Client: Which surface of the target does this minibinder cover? The target is a Roadblock/LAMTOR2 domain-containing protein from Plasmodiophoridae, possibly just one domain of it.

Target sequence: MWCCRRPAGLSAQVSRQIQAKLREIETVFPRTVVSCIVTQTGELIAQQVKPDQERVDDLVLPIAQLKRAAEQFGSTLNQSSCPVVHLRGNRVMFSCYELGDHLLAFYTDMSGVDLMTYDTADADSRMGFIIADLRLLFQNLSI

Starting binder: MASISIIVKKSEEEVLRVLIEVLFQIGRESKEPNDGGWKLDIIMEPISDDPDDETVRLSINIEPKNEEATEKVLEKLKRKLERKFGVS

Predicted structure:
Amino acid sequence: MWCCRRPAGLSAQVSRQIQAKLREIETVFPRTVVSCIVTQTGELIAQQVKPDQERVDDLVLPIAQLKRAAEQFGSTLNQSSCPVVHLRGNRVMFSCYELGDHLLAFYTDMSGVDLMTYDTADADSRMGFIIADLRLLFQNLSI
Amino acid sequence: MASISIIVKKSEEEVLRVLIEVLFQIGRESKEPNDGGWKLDIIMEPISDDPDDETVRLSINIEPKNEEATEKVLEKLKRKLERKFGVS
């Protein structure tokens, strides 16, 4: 069973909808270990951690910082947004996607995959559907 | 594809920390973002099998909208990283 975290101010029902969408990330990146939604200032909004895995939320937050840095850096390329950052390590990949005013960050166990040649283009397109659904959930919360 | 690569004797955590710092530093020096999205792909490859040898190849890849401008900015990034890591 996933270890569910509910941010302050969210109903149990909305929190469950967010958690279900975070679990859908595994349809794109099959061995996702930790996923979280954070604000631009790094405040945790939602998190999913697999029950038999060590808590690694401190490992995911640096990728969110990296994405914010990449967006700032992008001004030097005359580009206004950086929808996604992928950081490929030895056996794991960290990913951070833009989610409206927030960030979706996660960590995937990529053991057995050649990370040097892994093509994320199809994965980025498939993540777009999950991101769209999450955006709608957060837009409804503003009401 | 525009890219840079450096090899540093630092842990992956330290490389990531310094990269974040330098990206912010360079970004704060610029003023006029343009419309359009871009993708940043970063590879941190440990290049030694020895667990006591913390040597990382850091590769940074960007699909350029303007190839010449992107190459210049990436070269600036590379030089700043080399100074931070003490690489000549």

Consultant: It covers a target helix including Leu66 and Phe73, the following loop, and the strand from Val84 to Arg88. The binder's first helix lies against that helix, and its second strand pairs with that strand. All structures and outcomes here are predictions, with no measured affinities behind them. Each variant mutates the binder and is compared with the reference, the best design so far.

Client: What does p.Ile42Val + p.Ile43Tyr do in the second strand?

Consultant: It is expected to leave affinity about the same, so the starting design remains the reference. The shorter Val42 loses target Leu66 but keeps Leu87 and the backbone hydrogen bonds between the strands. Tyr43 meets target Arg88 and Met116, as isoleucine does.

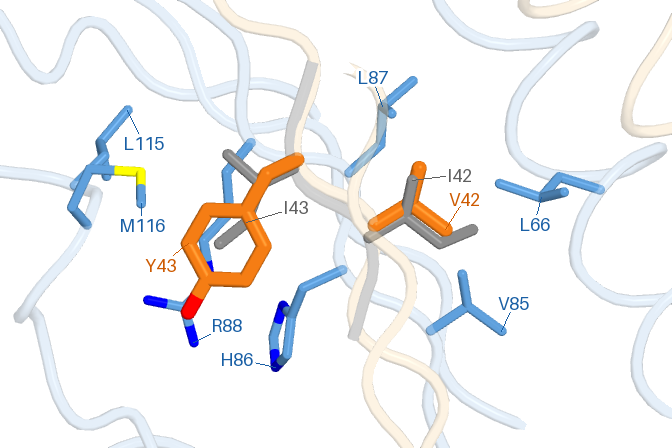
Mutations p.Ile42Val + p.Ile43Tyr near target Leu66, Leu87, Arg88 and Met116, with old side chains gray, new ones orange and target residues blue. Throughout, dashed lines are the polar contacts of just the one model drawn; the text goes by what most predictions agree on, which may be fewer bonds.

Client: And p.Ile42Val + p.Pro64Met?

Consultant: This pair is expected to enhance affinity and becomes the reference. Val42 behaves as before. In a binder loop, Pro64 has no lasting contact, whereas methionine reaches target Leu77 and Gln79. Its flexible, nonpolar chain plausibly covers that leucine, though this comparison cannot divide the credit.

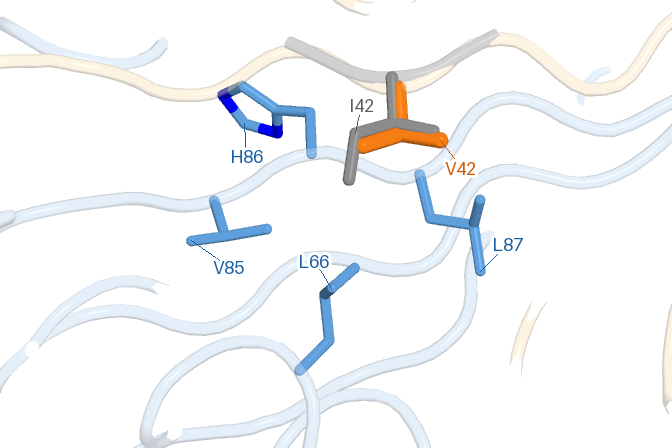
Mutation p.Ile42Val near target Leu66 and Leu87.

Client: What about p.Val73Lys, in the second helix?

Consultant: That is expected to reduce affinity. Lysine touches the same target residues as valine, Phe73, Thr76 and Leu77, but probably pays for bringing a charge into a largely nonpolar patch. Binder Trp38 also loses target Phe73.

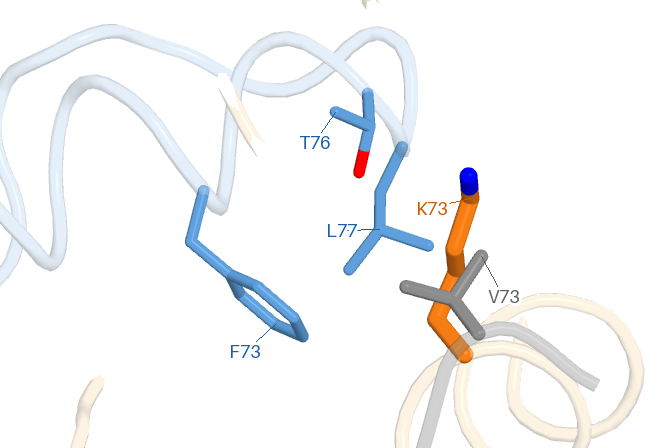
Mutation p.Val73Lys beside target Phe73, Thr76 and Leu77.

Client: How does p.Leu40His fare?

Consultant: Reduced affinity is expected. On the pairing strand, Leu40 contacts target Leu66 and Val85. Histidine trades Leu66 for Ala70 and Phe73 and gives up a backbone hydrogen bond to target Val84. A polar ring seems poorly suited to these hydrophobic neighbors.

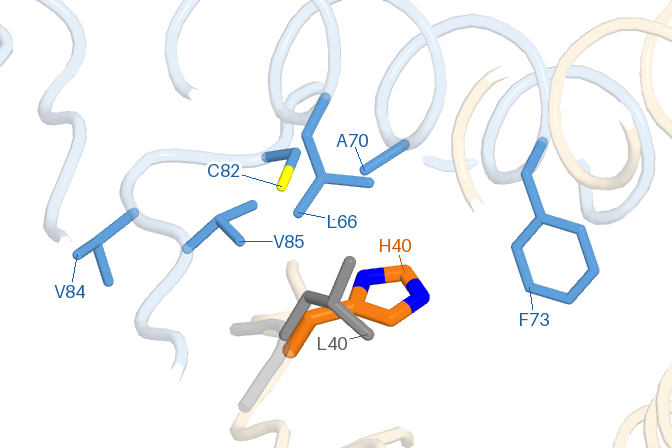
Mutation p.Leu40His among target Leu66, Ala70, Phe73, Val84 and Val85.

Client: Take p.Phe24Leu + p.Trp38Asp + p.Met64Gln + p.Leu77Phe.

Consultant: Together they are expected to reduce affinity. The binder's loop residue Trp38 nestles among target Ala70, Phe73, Gly74, Leu77, Gln79 and Cys82, while aspartate makes only a backbone bond to Val84. Leu24 merely grazes target Ala69, Gln64 and Phe77 find no stable partner, and the binder repositions. Losing the large ring at 38 is a plausible cause, but it is not isolated.

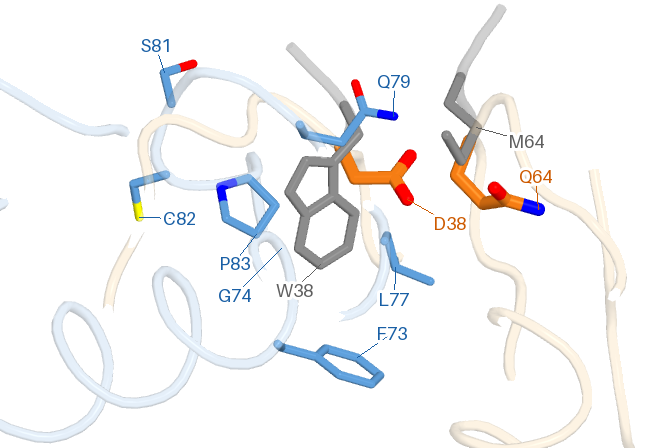
Mutations p.Trp38Asp + p.Met64Gln near target Phe73, Leu77, Gln79 and Cys82.

Client: What of p.Lys39Arg + p.Glu45Gln, both in the pairing strand?

Consultant: They are expected to reduce affinity. Arg39 preserves lysine's contact with target Val84 and salt bridge to Asp124, and adds a hydrogen bond to Thr120. Gln45 has less contact with target Met116 than glutamate does. These small differences don't clearly explain the result.

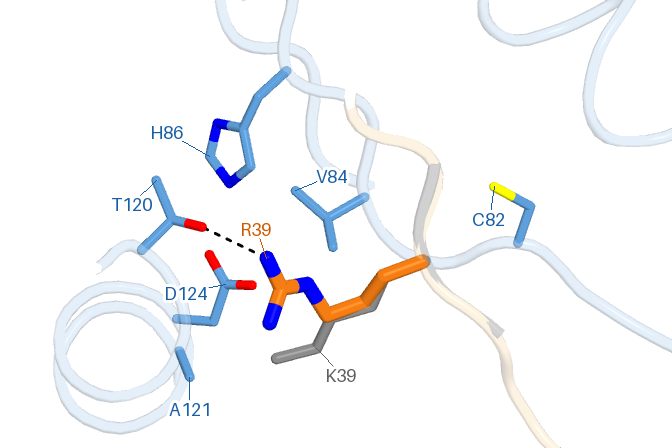
Mutation p.Lys39Arg near target Val84, Thr120 and Asp124.

Client: Suppose we go back with p.Val42Ile.

Consultant: The reversal is expected to reduce affinity, so valine stays. Isoleucine regains target Leu66, but binder Gly27 and Ser30 lose hydrogen bonds to target Ser75. Perhaps the extra bulk changes how the binder sits. Valine itself therefore appears helpful, at least alongside binder Met64.

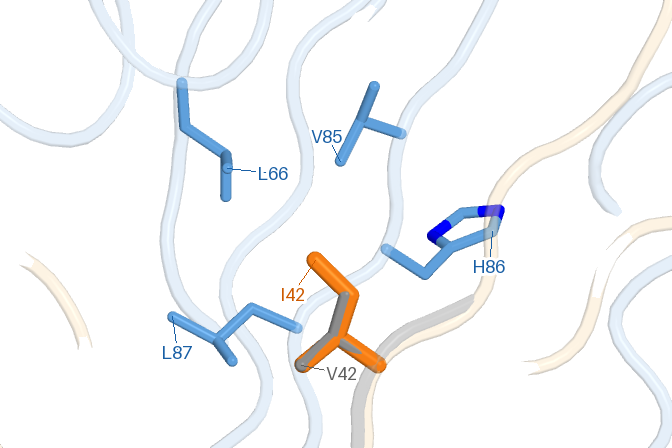
Mutation p.Val42Ile near target Leu66 and Leu87.

Client: What happens with p.Trp38Tyr?

Consultant: It is expected to enhance affinity, giving a new reference. Tyrosine keeps most of tryptophan's neighbors, though not target Phe73. It loses one hydrogen bond to the target's Ser81 backbone and gains one to the Ala70 backbone. The pocket seems to suit an aromatic ring tipped with a hydroxyl.

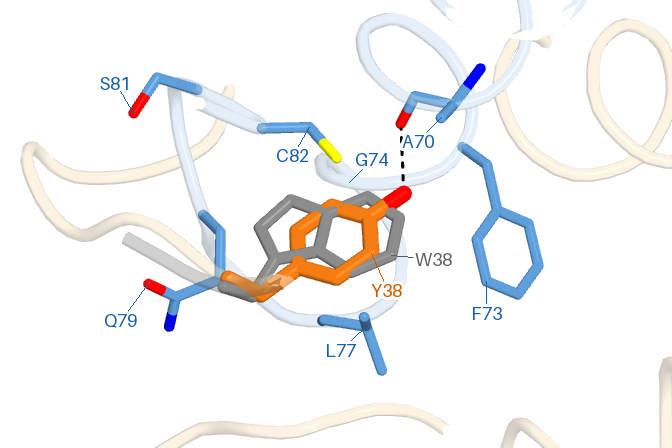
Mutation p.Trp38Tyr among target Ala70, Phe73, Gly74, Leu77 and Cys82.

Client: And p.Pro33Trp + p.Asn34Thr, earlier in that loop?

Consultant: Affinity is expected to stay much the same, and neither is kept. Trp33 covers target Ser75, Asn78 and Ser80, as proline does, but misses Gln79. Thr34 adds hydrogen bonds to target Asn78. This polar surface apparently offers a large ring little advantage.

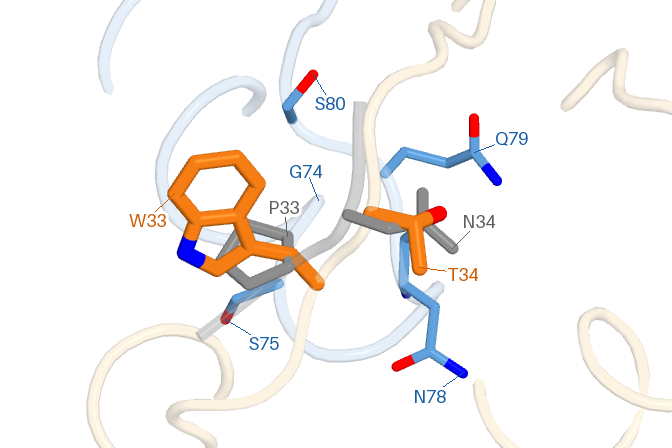
Mutations p.Pro33Trp + p.Asn34Thr near target Ser75, Asn78 and Ser80.

Client: How about p.Pro33Gly + p.Asn34Glu + p.Met44Leu?

Consultant: This variant is expected to enhance affinity, and all three enter the reference. Gly33 only skims the target loop, and Glu34 replaces bonds to target Ser80 with a backbone bond to Asn78. Leu44 keeps methionine's contacts with target Leu87 and Arg88. The contacts don't explain the gain; a more relaxed binder loop is one possibility.

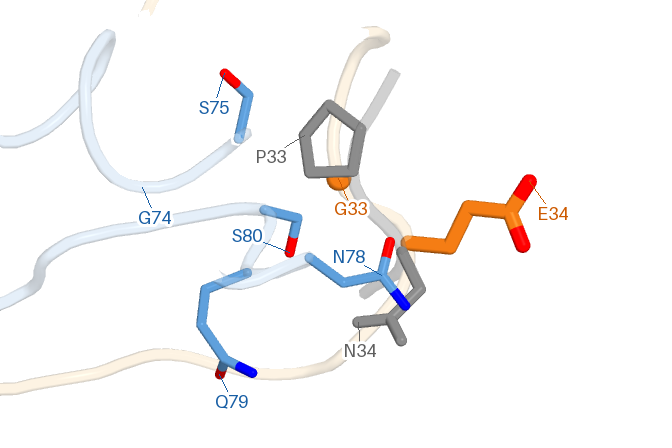
Mutations p.Pro33Gly + p.Asn34Glu near target Asn78, Gln79 and Ser80.

Client: What comes of p.Pro46Lys + p.Ile62Val + p.Arg83Lys?

Consultant: Little change in affinity is expected, so the reference stands. Lys46 gains a backbone hydrogen bond to target Asn90, while Val62, in the third strand, largely withdraws from target Leu77. These effects may cancel. Binder position 83 has no lasting contact either way.

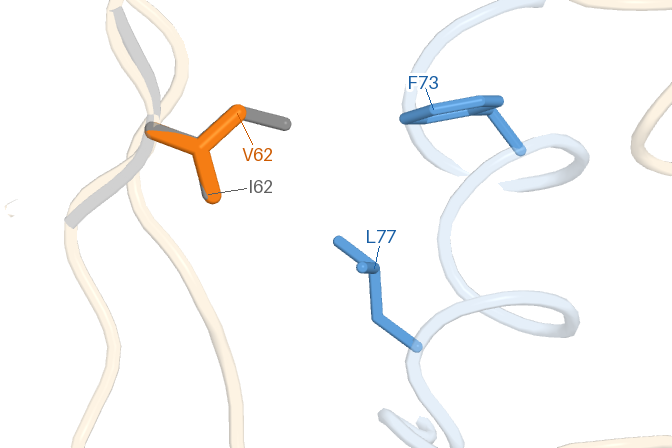
Mutation p.Ile62Val near target Phe73 and Leu77.

Client: Consider p.Ile20Val + p.Ser30Ala + p.Asp35Pro + p.Tyr38Phe.

Consultant: These are expected to reduce affinity sharply. Phe38 occupies the same pocket but lacks the hydroxyl to bond with target Ala70. Val20, in the first helix, loses target Gln65. Ala30 keeps serine's neighbors, and Pro35, like aspartate, has only glancing contact. The missing hydroxyl fits the tyrosine result, although any of the four could contribute.

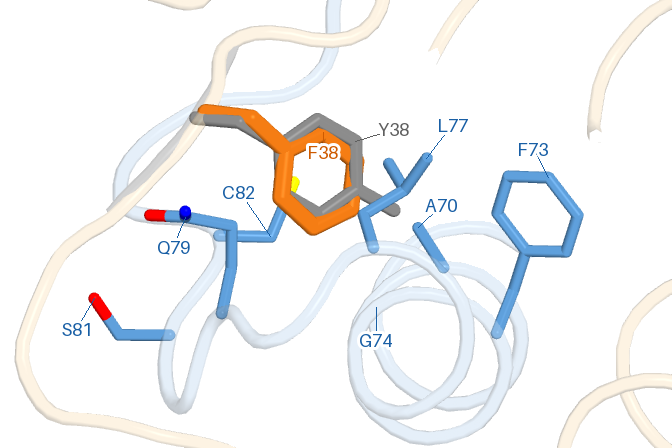
Mutation p.Tyr38Phe among target Ala70, Gly74, Leu77 and Cys82.

Client: And p.Gly27Asn + p.Arg28His + p.Ile43Asp + p.Leu77Ile?

Consultant: They are expected to reduce affinity greatly. Binder Gly27 lets the first helix's backbone bond to target Gln72 and Ser75; asparagine loses both bonds, perhaps through crowding. His28 loses arginine's contact with target Gln72, while binder Ile77 still meets target Phe73. A new salt bridge from Asp43 to target Arg88 does not rescue the combination.

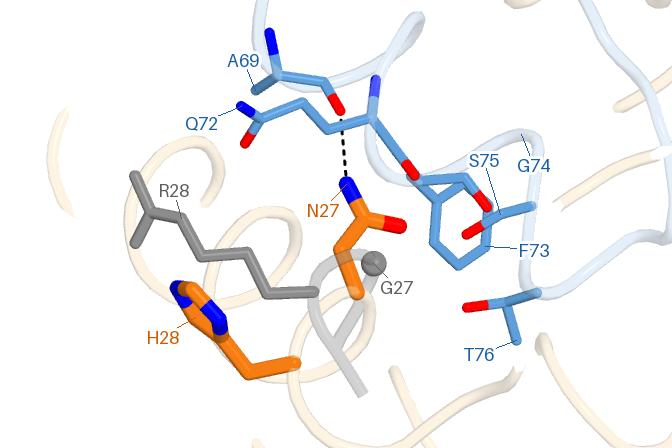
Mutations p.Gly27Asn + p.Arg28His near target Gln72, Ser75 and Thr76.

Client: What about p.Arg28Ala + p.Gly36His + p.Leu44Trp?

Consultant: A large reduction in affinity is expected. His36 exchanges glycine's backbone bonds to target Ser80 and Ser81 for one to Gln79, suggesting this loop needs glycine's flexibility. Ala28 scarcely reaches target Gln72, and Trp44 keeps target Leu87 while adding Gly89. Their separate effects are unknown.

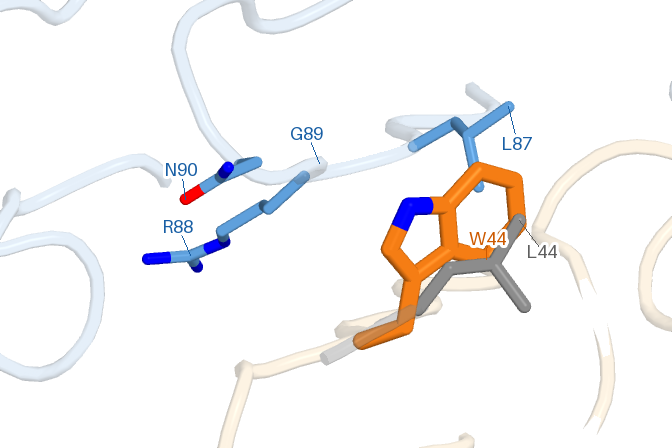
Mutation p.Leu44Trp near target Leu87, Arg88 and Gly89.

Client: How does p.Gly27Tyr + p.Leu40Ile compare?

Consultant: It is expected to reduce affinity substantially. The binder settles differently, and its first helix loses contacts with target Gln65 and Leu66. Tyr27 meets target Phe73 and Pro83 instead of bonding to Gln72 and Ser75, and Ile40 moves from target Val85 to Pro83. A bulky ring at 27 may force the move, though isoleucine could share responsibility.

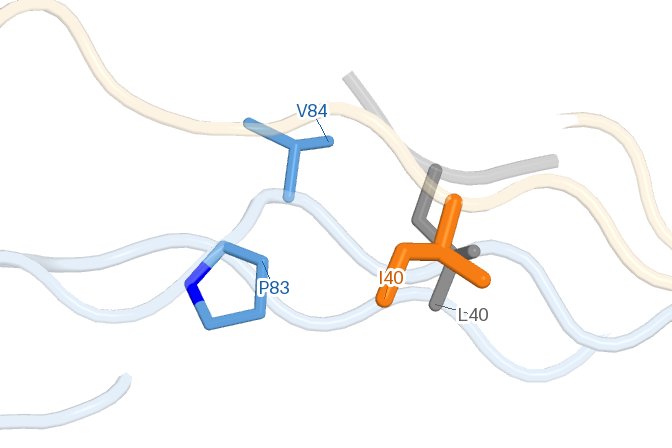
Mutation p.Leu40Ile near target Pro83 and Val84, with the old binder overlaid on the new pose.

Client: What does p.Leu16Phe + p.Phe24Glu + p.Glu45Met + p.Pro46Lys do?

Consultant: The set is expected to enhance affinity and becomes the reference. In the first helix, Phe16 adds target Pro62 and Gln65 to Leu66 and Leu87, while Glu24 keeps target Ala69 and Gln72 but loses Arg68. Met45 spreads from target Met116 onto Gly89, Asn90 and Leu115, and Lys46 again bonds to target Asn90. Broader nonpolar coverage may outweigh the loss of binder Gly27's hydrogen bonds, but no mutation is isolated.

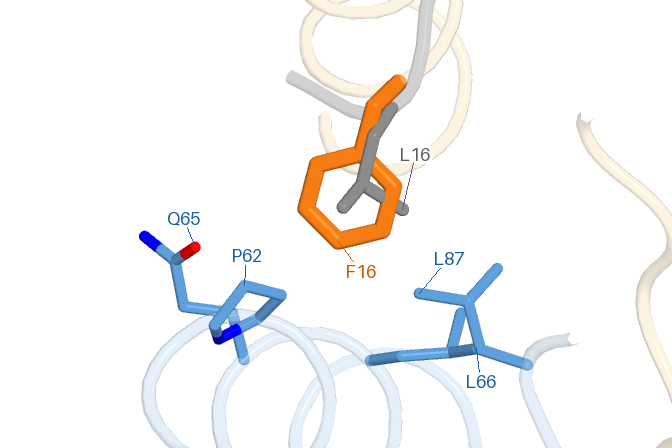
Mutation p.Leu16Phe among target Pro62, Gln65, Leu66 and Leu87.

Client: And p.Ile20His + p.Lys39Ile + p.Lys46Asp?

Consultant: That is expected to reduce affinity steeply. Ile39 still touches target Val84 but cannot form the salt bridge to Asp124. His20 keeps target Ala69 while losing Gln65 and Leu66. Asp46 retains the backbone bond to target Asn90. The lost charge pair and poorer helix packing are both plausible causes.

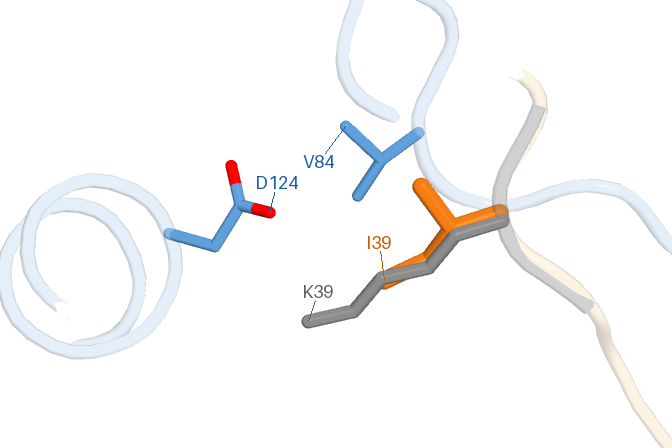
Mutation p.Lys39Ile near target Val84 and Asp124.

Client: What is predicted for p.Ile43Trp?

Consultant: It is expected to leave affinity essentially unchanged, so isoleucine stays. Tryptophan keeps target Arg88 and Met116 and adds hydrogen bonding to the Leu115 and Met116 backbone. Those bonds may simply replace bonds to water.

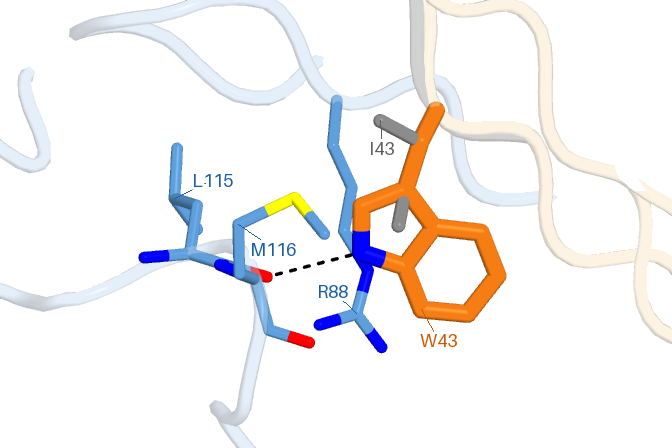
Mutation p.Ile43Trp near target Arg88, Leu115 and Met116.

Client: What about p.Glu24Val + p.Gly37Thr + p.Arg57Ile + p.Ile62Trp?

Consultant: Affinity is expected to be much reduced. Thr37 touches target Pro83 but loses glycine's backbone bond to Gln79, and neighboring loop bonds disappear. Ile57 loses target Met116, while Val24 keeps glutamate's partners. Trp62 adds target Ala70 and Gly74, possibly crowding the pocket that holds binder Tyr38. The blame cannot be divided.

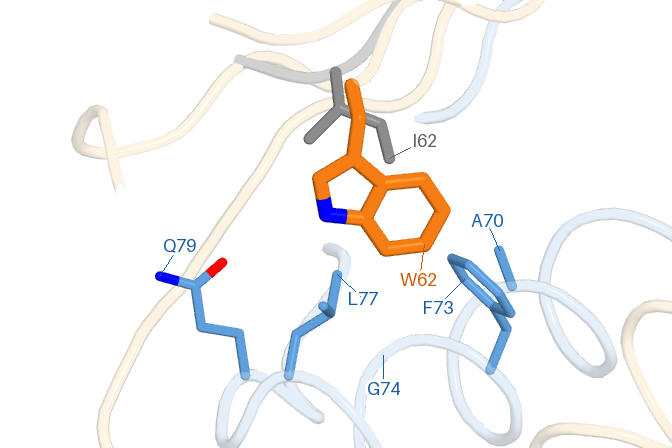
Mutation p.Ile62Trp among target Ala70, Phe73, Gly74 and Leu77.

Client: Which design comes out best overall?

Consultant: The reference carrying p.Leu16Phe + p.Phe24Glu + p.Pro33Gly + p.Asn34Glu + p.Trp38Tyr + p.Ile42Val + p.Met44Leu + p.Glu45Met + p.Pro46Lys + p.Pro64Met. Its interface is confidently modelled, and it is expected to have far higher affinity than the starting design.

Final binder: MASISIIVKKSEEEVFRVLIEVLEQIGRESKEGEDGGYKLDVILMKISDDPDDETVRLSINIEMKNEEATEKVLEKLKRKLERKFGVS

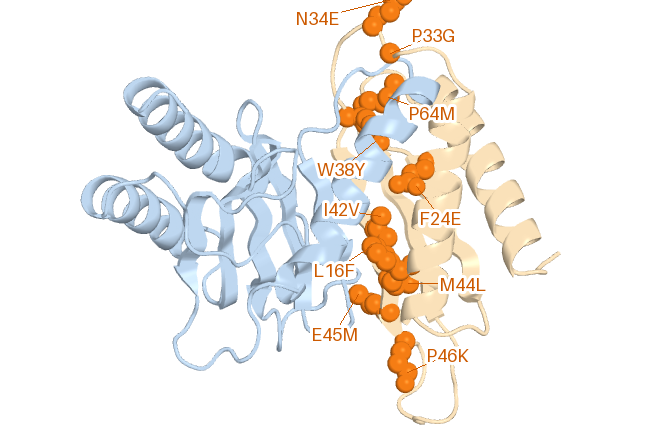
The final complex, with the target pale blue, the binder pale orange and side chains that differ from the start as orange spheres.

Client: So what does this target want from a binder?

Consultant: The predictions favor a strand paired with target Val84 to Arg88, flanked by nonpolar packing. Single mutations give the clearest preferences: tyrosine at binder 38, bonding to the target's Ala70 backbone, leucine at 40, and valine at 42 and 73. Binder position 43 tolerates large aromatic rings without benefit.

Combined mutations suggest, less firmly, binder Phe16 and Ile20 over target Leu66, Met45 by target Leu115 and Met116, Met64 against target Leu77, and Lys39 opposite target Asp124. They also favor keeping binder glycines 27, 36 and 37, where the backbone approaches the target closely. The changes to avoid are charged or polar side chains in the hydrophobic patches, bulk at those glycines, and loss of the ring or hydroxyl at binder position 38.